Minibinder variants against haloalkane dehalogenase

The target was a haloalkane dehalogenase from Gammaproteobacteria: MKTITSAVLGLVAYSSVASANQSVHEHDYQYVEINGNKLAYACKGEGETTALLLAGMGLDAHETYKNTIHNIKPKGYRLCFYDRAGTGKSTFAKPRVRTMLELTQELEAFTQATKMDNLVLVPHSFGGFVARAYANRNPEKVKGMVLIDIAHESWYHDMKSKMSKEAWKIMEWIINWERDTHSLEDFEEASAHTEMYKINQKMPVTILSRGIPYVTIRSTGMSYADVDVYTQTSKDSQIKLQEIGDNVTPITMKYASHLFDETDPFIAIKYIEEMVKKVQ

The starting binder was a 92-residue minibinder: RRRRRRRRRRRLVRRLAPLMARYLQAGEEEKEPILREIREFFDDDDVILQEVVDAEEMVREALPNLDDREFRREFFALMRAVRGDRFRFLLL

Backbone model:
Amino acid sequence: MKTITSAVLGLVAYSSVASANQSVHEHDYQYVEINGNKLAYACKGEGETTALLLAGMGLDAHETYKNTIHNIKPKGYRLCFYDRAGTGKSTFAKPRVRTMLELTQELEAFTQATKMDNLVLVPHSFGGFVARAYANRNPEKVKGMVLIDIAHESWYHDMKSKMSKEAWKIMEWIINWERDTHSLEDFEEASAHTEMYKINQKMPVTILSRGIPYVTIRSTGMSYADVDVYTQTSKDSQIKLQEIGDNVTPITMKYASHLFDETDPFIAIKYIEEMVKKVQ
Amino acid sequence: RRRRRRRRRRRLVRRLAPLMARYLQAGEEEKEPILREIREFFDDDDVILQEVVDAEEMVREALPNLDDREFRREFFALMRAVRGDRFRFLLL
């Protein structure tokens, strides 16, 4: 049993030495030219249906899903993952902050170039915004979704309104750091625009939500009271996500927190495969 | 015990913020020695994000002629030079 406390791997975690150098990536990665950038991607298995993994903010897809990718053995479908421009092995020829729409259009060009016409989208965290916008704009291609501890669009505003000013300054610093320096991805902008991208209400959606509070945020210096606000606000946001469609199945990841892949990659594998079976 | 932690934290920030302000005001030939002092601070004193946020506020007060976006760009460039990709926040 892999038991890693969320506090060890939280907000100031370095990529482990074991994960950064030893992936299979150099033999499995392919590249496609999208909007002047070389986008890296890799796939396992064969089939008409593609389960496509989308990373959150601050990690590439392989780091996000390392153990899931290692252990999954696709049969009758393929599992793929890609690095958005500026992350992982993808280039970013003209670095700049991108809107959620631009990230979604990148994914559209990518799935078109790679001929992924039957998709199960599997986003983590921030990746949920991109996946929901893509599903709205391409309803004929997206057959289902497995949403892994993704953000609800209300979370940003709710955190800002409920946290102390001191704690919000910490959160805002993190969001600005990612937007302006690290990922060049804008959490606030994505949150403000996701409600308008309503998905096909009948499309099956599985929501995997953390069952263990993500207390690692305490390492920023945030007070215990504000960590409680963060915990409750994040829980409430997962309840709100159930309203995005009429065919939603909520699941609690009993042994996982926000960084599910280190402690229970098999729960992701289970529900990816169940969704693929459901939509084939 | 909380009072002692707060006093130590304030002293840390009062040492760190002037170094950061000096770095941002320095000419190119002066930056590397100052950066080295800042990096040692992060290695020696276990700086947490709250202390970075507190130091940033003090540095902003010391550099009032930069607008907000210009200041943030310069401060984040310093933080990239200090911590690089080790400033990762796996929250979003």

All structures and binding effects here were computed rather than measured, and experiments might show otherwise.

With R72S and L90I in place, the binder was predicted to underperform the starting design. S72 removed a positive charge from near the target's R179, while I90, in the binder's C-terminal tail, kept leucine's packing against target L59 and L259 and its backbone hydrogen bond to Y214. These contacts did not explain the decline, and the starting design remained the current lead.

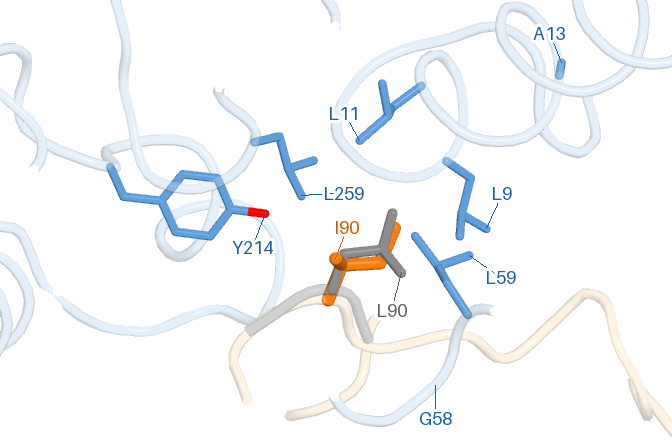
L90I near target L59, Y214 and L259, with the old side chain in gray, the new one in orange and target residues in blue. Throughout, dashed lines are the polar contacts of just the one model drawn; the text counts only contacts that most of the models share.

By the model's reckoning, the R86F and L92N variant was a far weaker binder than the current lead. L92 had nestled among target M57, W155, I175 and F187, its backbone hydrogen-bonded to M57, S125 and F126. N92 exchanged all this for a backbone bond to target H258, and the binder shifted. F86 only grazed target I174 and S219. A polar amide probably suited the hydrophobic pocket poorly.

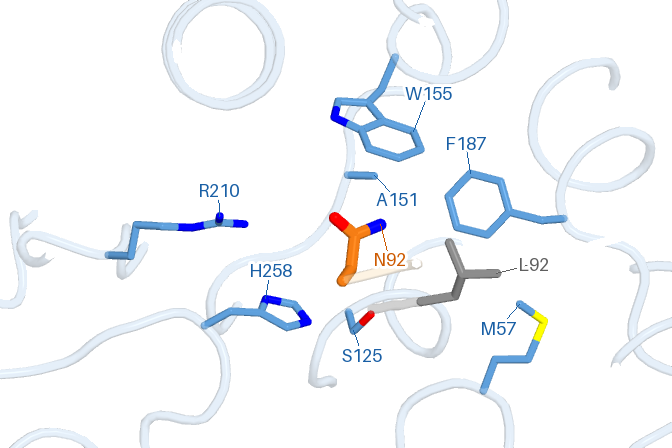
L92N with target M57, S125, W155, F187 and H258.

Applied to the current lead, M79Y and R80K favored predicted binding, and both were carried forward. In the binder's fourth helix, methionine had touched only target W177, whereas tyrosine reached W173 too. K80 kept arginine's contact with target T181 but here lacked the one with W177. Elsewhere, binder R9 and Q50 engaged target E166. An aromatic ring spanning both tryptophans plausibly helped, though neither replacement was tested alone.

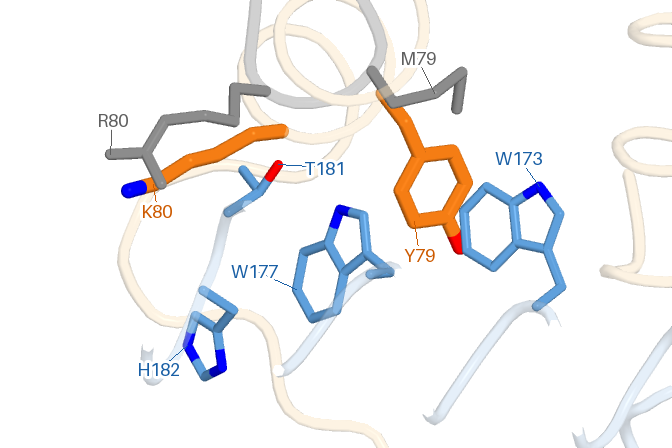
M79Y and R80K beside target W173, W177, T181 and H182.

Q50L and R88H, when placed in the current lead, seemed strongly unfavorable to modelled binding. Q50 had hydrogen-bonded to target E166 and lain against I170, and R88 had contacted target L59 and hydrogen-bonded to H182. Leucine cannot make a side-chain hydrogen bond and histidine has less reach than arginine, but the variant could not be placed reliably on the target, leaving the cause uncertain.

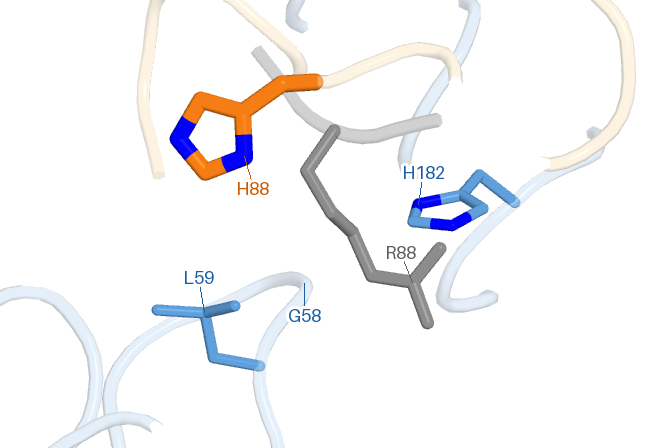
R88H, with the variant laid onto the earlier design's pose, near target G58, L59 and H182.

Predicted binding with D45N and L90G improved, and this variant became the current lead. Position 45, in the second helix, had no lasting target contact in either form. G90 gave up packing against target L59 and L259 but kept the backbone bond to Y214, while binder K80 and F87 gained contacts with target H182 and W177, respectively. Glycine's flexibility may have let the tail settle better, although removing the charge at 45 could also have mattered.

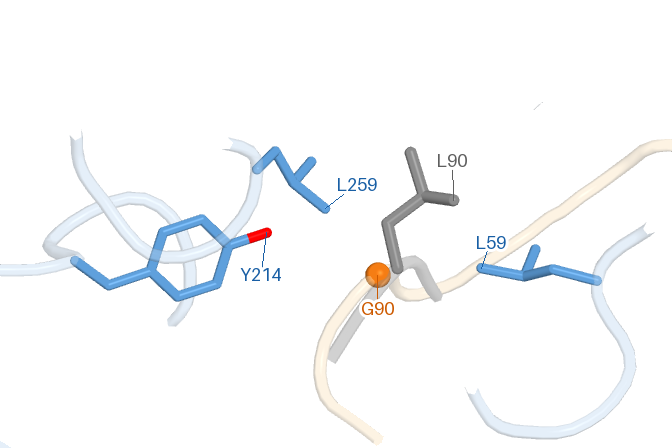
L90G with target L59, Y214 and L259.

V53P and R72E appeared highly detrimental to computed binding. V53, in the third helix, had rested against target K169 and W173, and R72 in the current lead formed a salt bridge with target D180 despite the nearby R179. No dependable bound arrangement emerged for the variant. Proline may have distorted the helix, and glutamate may have been repelled by D180.

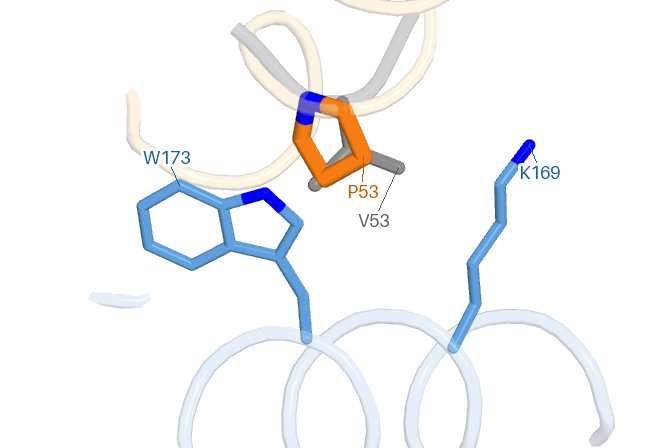
V53P beside target K169 and W173.

With E56R and L91A in place, the binder was predicted to fall far short of the current lead. E56 had hydrogen-bonded to target W173, which arginine merely brushed. L91 had leaned on target Y214 and I217, with a backbone bond to H258, and alanine made only glancing contact there. Losing either an acceptor for the tryptophan's NH or hydrophobic bulk in the tail could have been responsible.

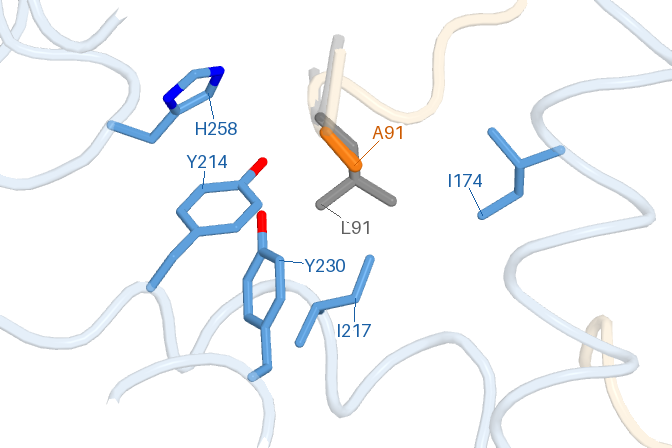
L91A among target I174, Y214, I217, Y230 and H258.

The model rated the F75S and F76E variant a much weaker binder than the current lead. F75 had touched target W173, and F76 had lain across target W173, N176, W177, D180 and T181. Serine made no stable contact, and glutamate kept only T181. The pair probably uncovered the tryptophans while bringing a negative charge toward the target's D180.

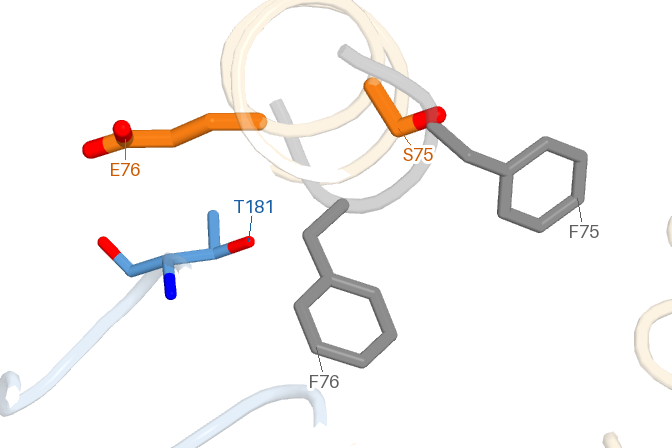
F76E and F75S near target T181, with the old binder laid onto the new pose.

Applied to the current lead, F76L and L92K strongly disfavored predicted binding. L76 still reached target W173, W177 and T181, but no longer N176 or D180. K92 formed a salt bridge with target E178 and touched L59, giving up the packing with M57, W155, I175 and F187. The new charge pair apparently could not make up for the lost packing.

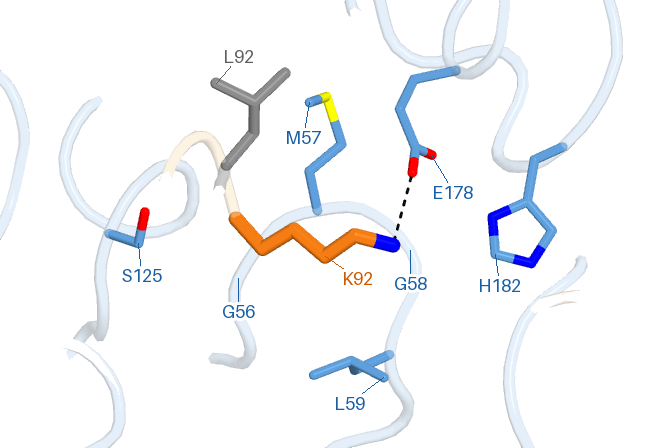
L92K with target M57, L59, S125 and E178.

In the model, F87L and L92F seemed unfavorable to binding when placed in the current lead. F87 had rested on target W177 with a backbone hydrogen bond to H182, whereas L87 only skimmed H182. F92 reproduced leucine's pocket contacts and backbone bonds, so the loss at 87 looked the likelier cause. Neither replacement was kept from this variant.

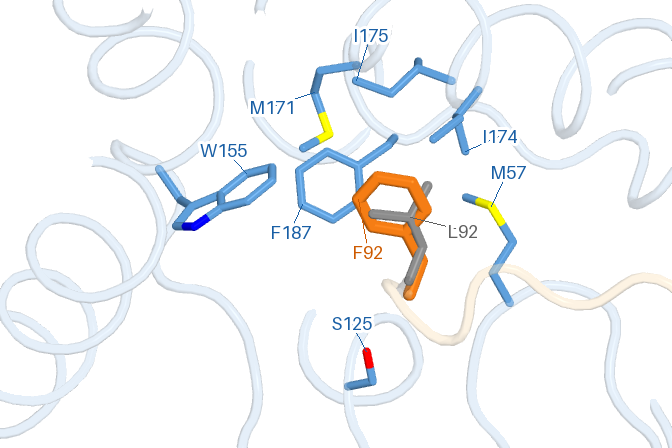
L92F among target M57, S125, W155, I175 and F187.

Predicted binding with Q50E and Y79F held, and the current lead stayed unchanged. E50 kept contact with target I170 and the backbone bond to T220, trading E166 for G221. F79 covered target W173 and W177 as tyrosine had, suggesting that the ring mattered more than the hydroxyl.

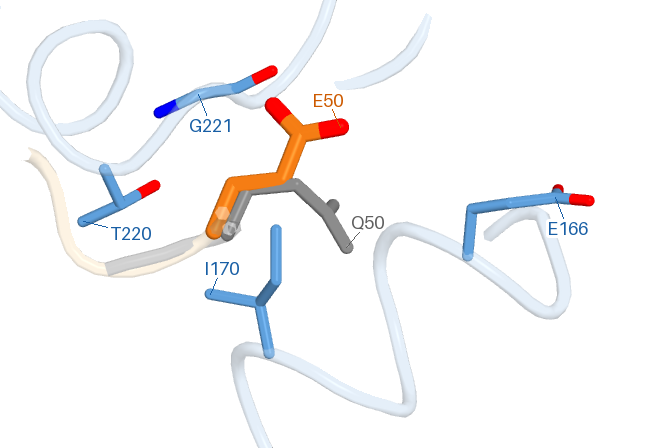
Q50E near target E166, I170, T220 and G221.

I48T and Q50L appeared very detrimental to modelled binding. I48 had sat loosely by target S219, T220 and G221, while threonine hydrogen-bonded to the T220 backbone and packed against G221. L50 kept glutamine's contacts and added target G221. These local changes did not explain the drop, although binder Y79 and K80 both lost contact with target W177. Both variants containing Q50L fared badly, but neither isolated it.

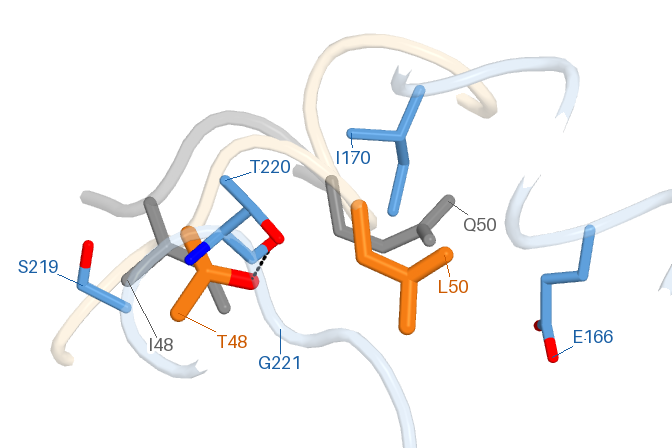
Q50L and I48T with target E166, I170, S219, T220 and G221.

With L91M and L92P in place, the binder was expected to underperform the current lead by a wide margin. M91 met target I174 instead of Y214 and I217, and lost the backbone bond to H258. P92 left the pocket and only grazed target Y230. Proline's constrained backbone and missing NH probably conflicted with the hydrogen bonding that had anchored the tail.

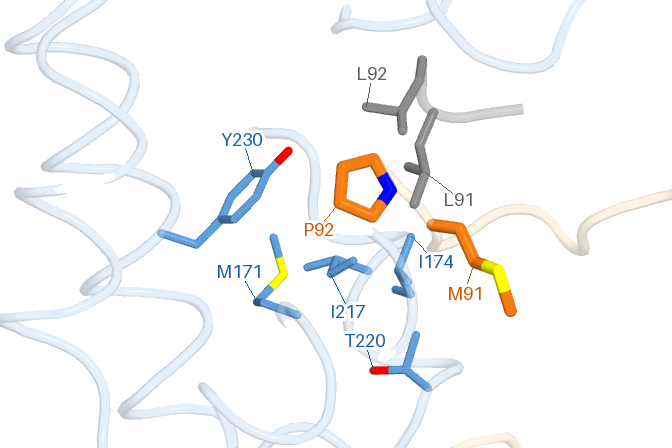
L92P and L91M near target I174, I217 and Y230, with the old binder laid onto the new pose.

By the model's reckoning, the F76Y and L92F variant was a stronger binder than the current lead, which it replaced. Y76 retained phenylalanine's contacts along the target helix from W173 to T181. F92 again preserved the pocket contacts, and binder L91 gained target M171. The larger ring may have filled the pocket more fully, and the hydroxyl may have suited the polar surface at target N176 and D180. Since L92F had also appeared in a losing variant, neither replacement could be credited alone.

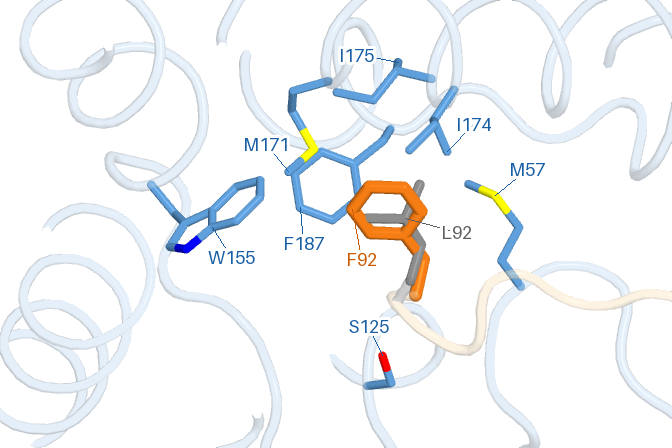
L92F with target M57, W155, M171, I175 and F187.

Applied to the current lead, L49F and F89Y sharply disfavored predicted binding. F49 touched the same target residues as leucine: I170, W173, I174 and T220. Y89 left target I174 and W177 for T220 and a backbone bond to Y214, and binder Y76 lost its backbone bond to target W177. Extra bulk at 49 or a hydroxyl at 89 may have disturbed a closely fitted hydrophobic patch.

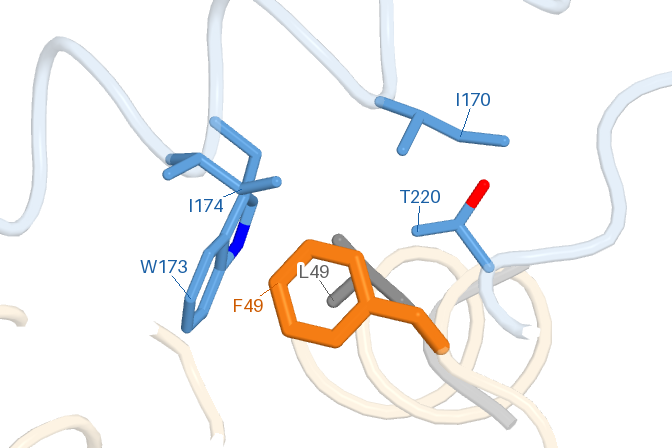
L49F among target I170, W173, I174 and T220.

The best design carried D45N, F76Y, M79Y, R80K, L90G and L92F, and was predicted to bind far better than the start, with a confidently modelled interface: RRRRRRRRRRRLVRRLAPLMARYLQAGEEEKEPILREIREFFDDNDVILQEVVDAEEMVREALPNLDDREFRREFYALYKAVRGDRFRFGLF

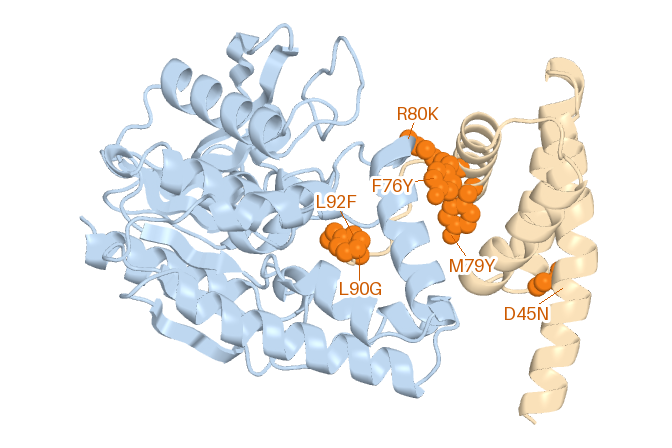
The final complex, with the target in pale blue, the binder in pale orange and side chains that differ from the start as orange spheres.

Overall, the predictions favored a binder that covered the target's W173 and W177 with aromatic rings, at binder positions 75, 76, 79, 87 and 89, and anchored its tail in the pocket lined by target M57, W155, I175 and F187. That anchor worked with leucine or phenylalanine at 92 and leucine at 91, while 90 needed no side chain. Binder L49 and V53 added hydrophobic packing, and E56, E57 and R88 made polar contacts with target W173, K169 and H182, respectively.

Because replacements came in pairs, the things to avoid were inferences. The predictions went against polar, charged or proline residues at 92, alanine at 91, loss of the rings at 75, 76 or 87, proline in the third helix, leucine at 50, and enlarging 49 and 89 together.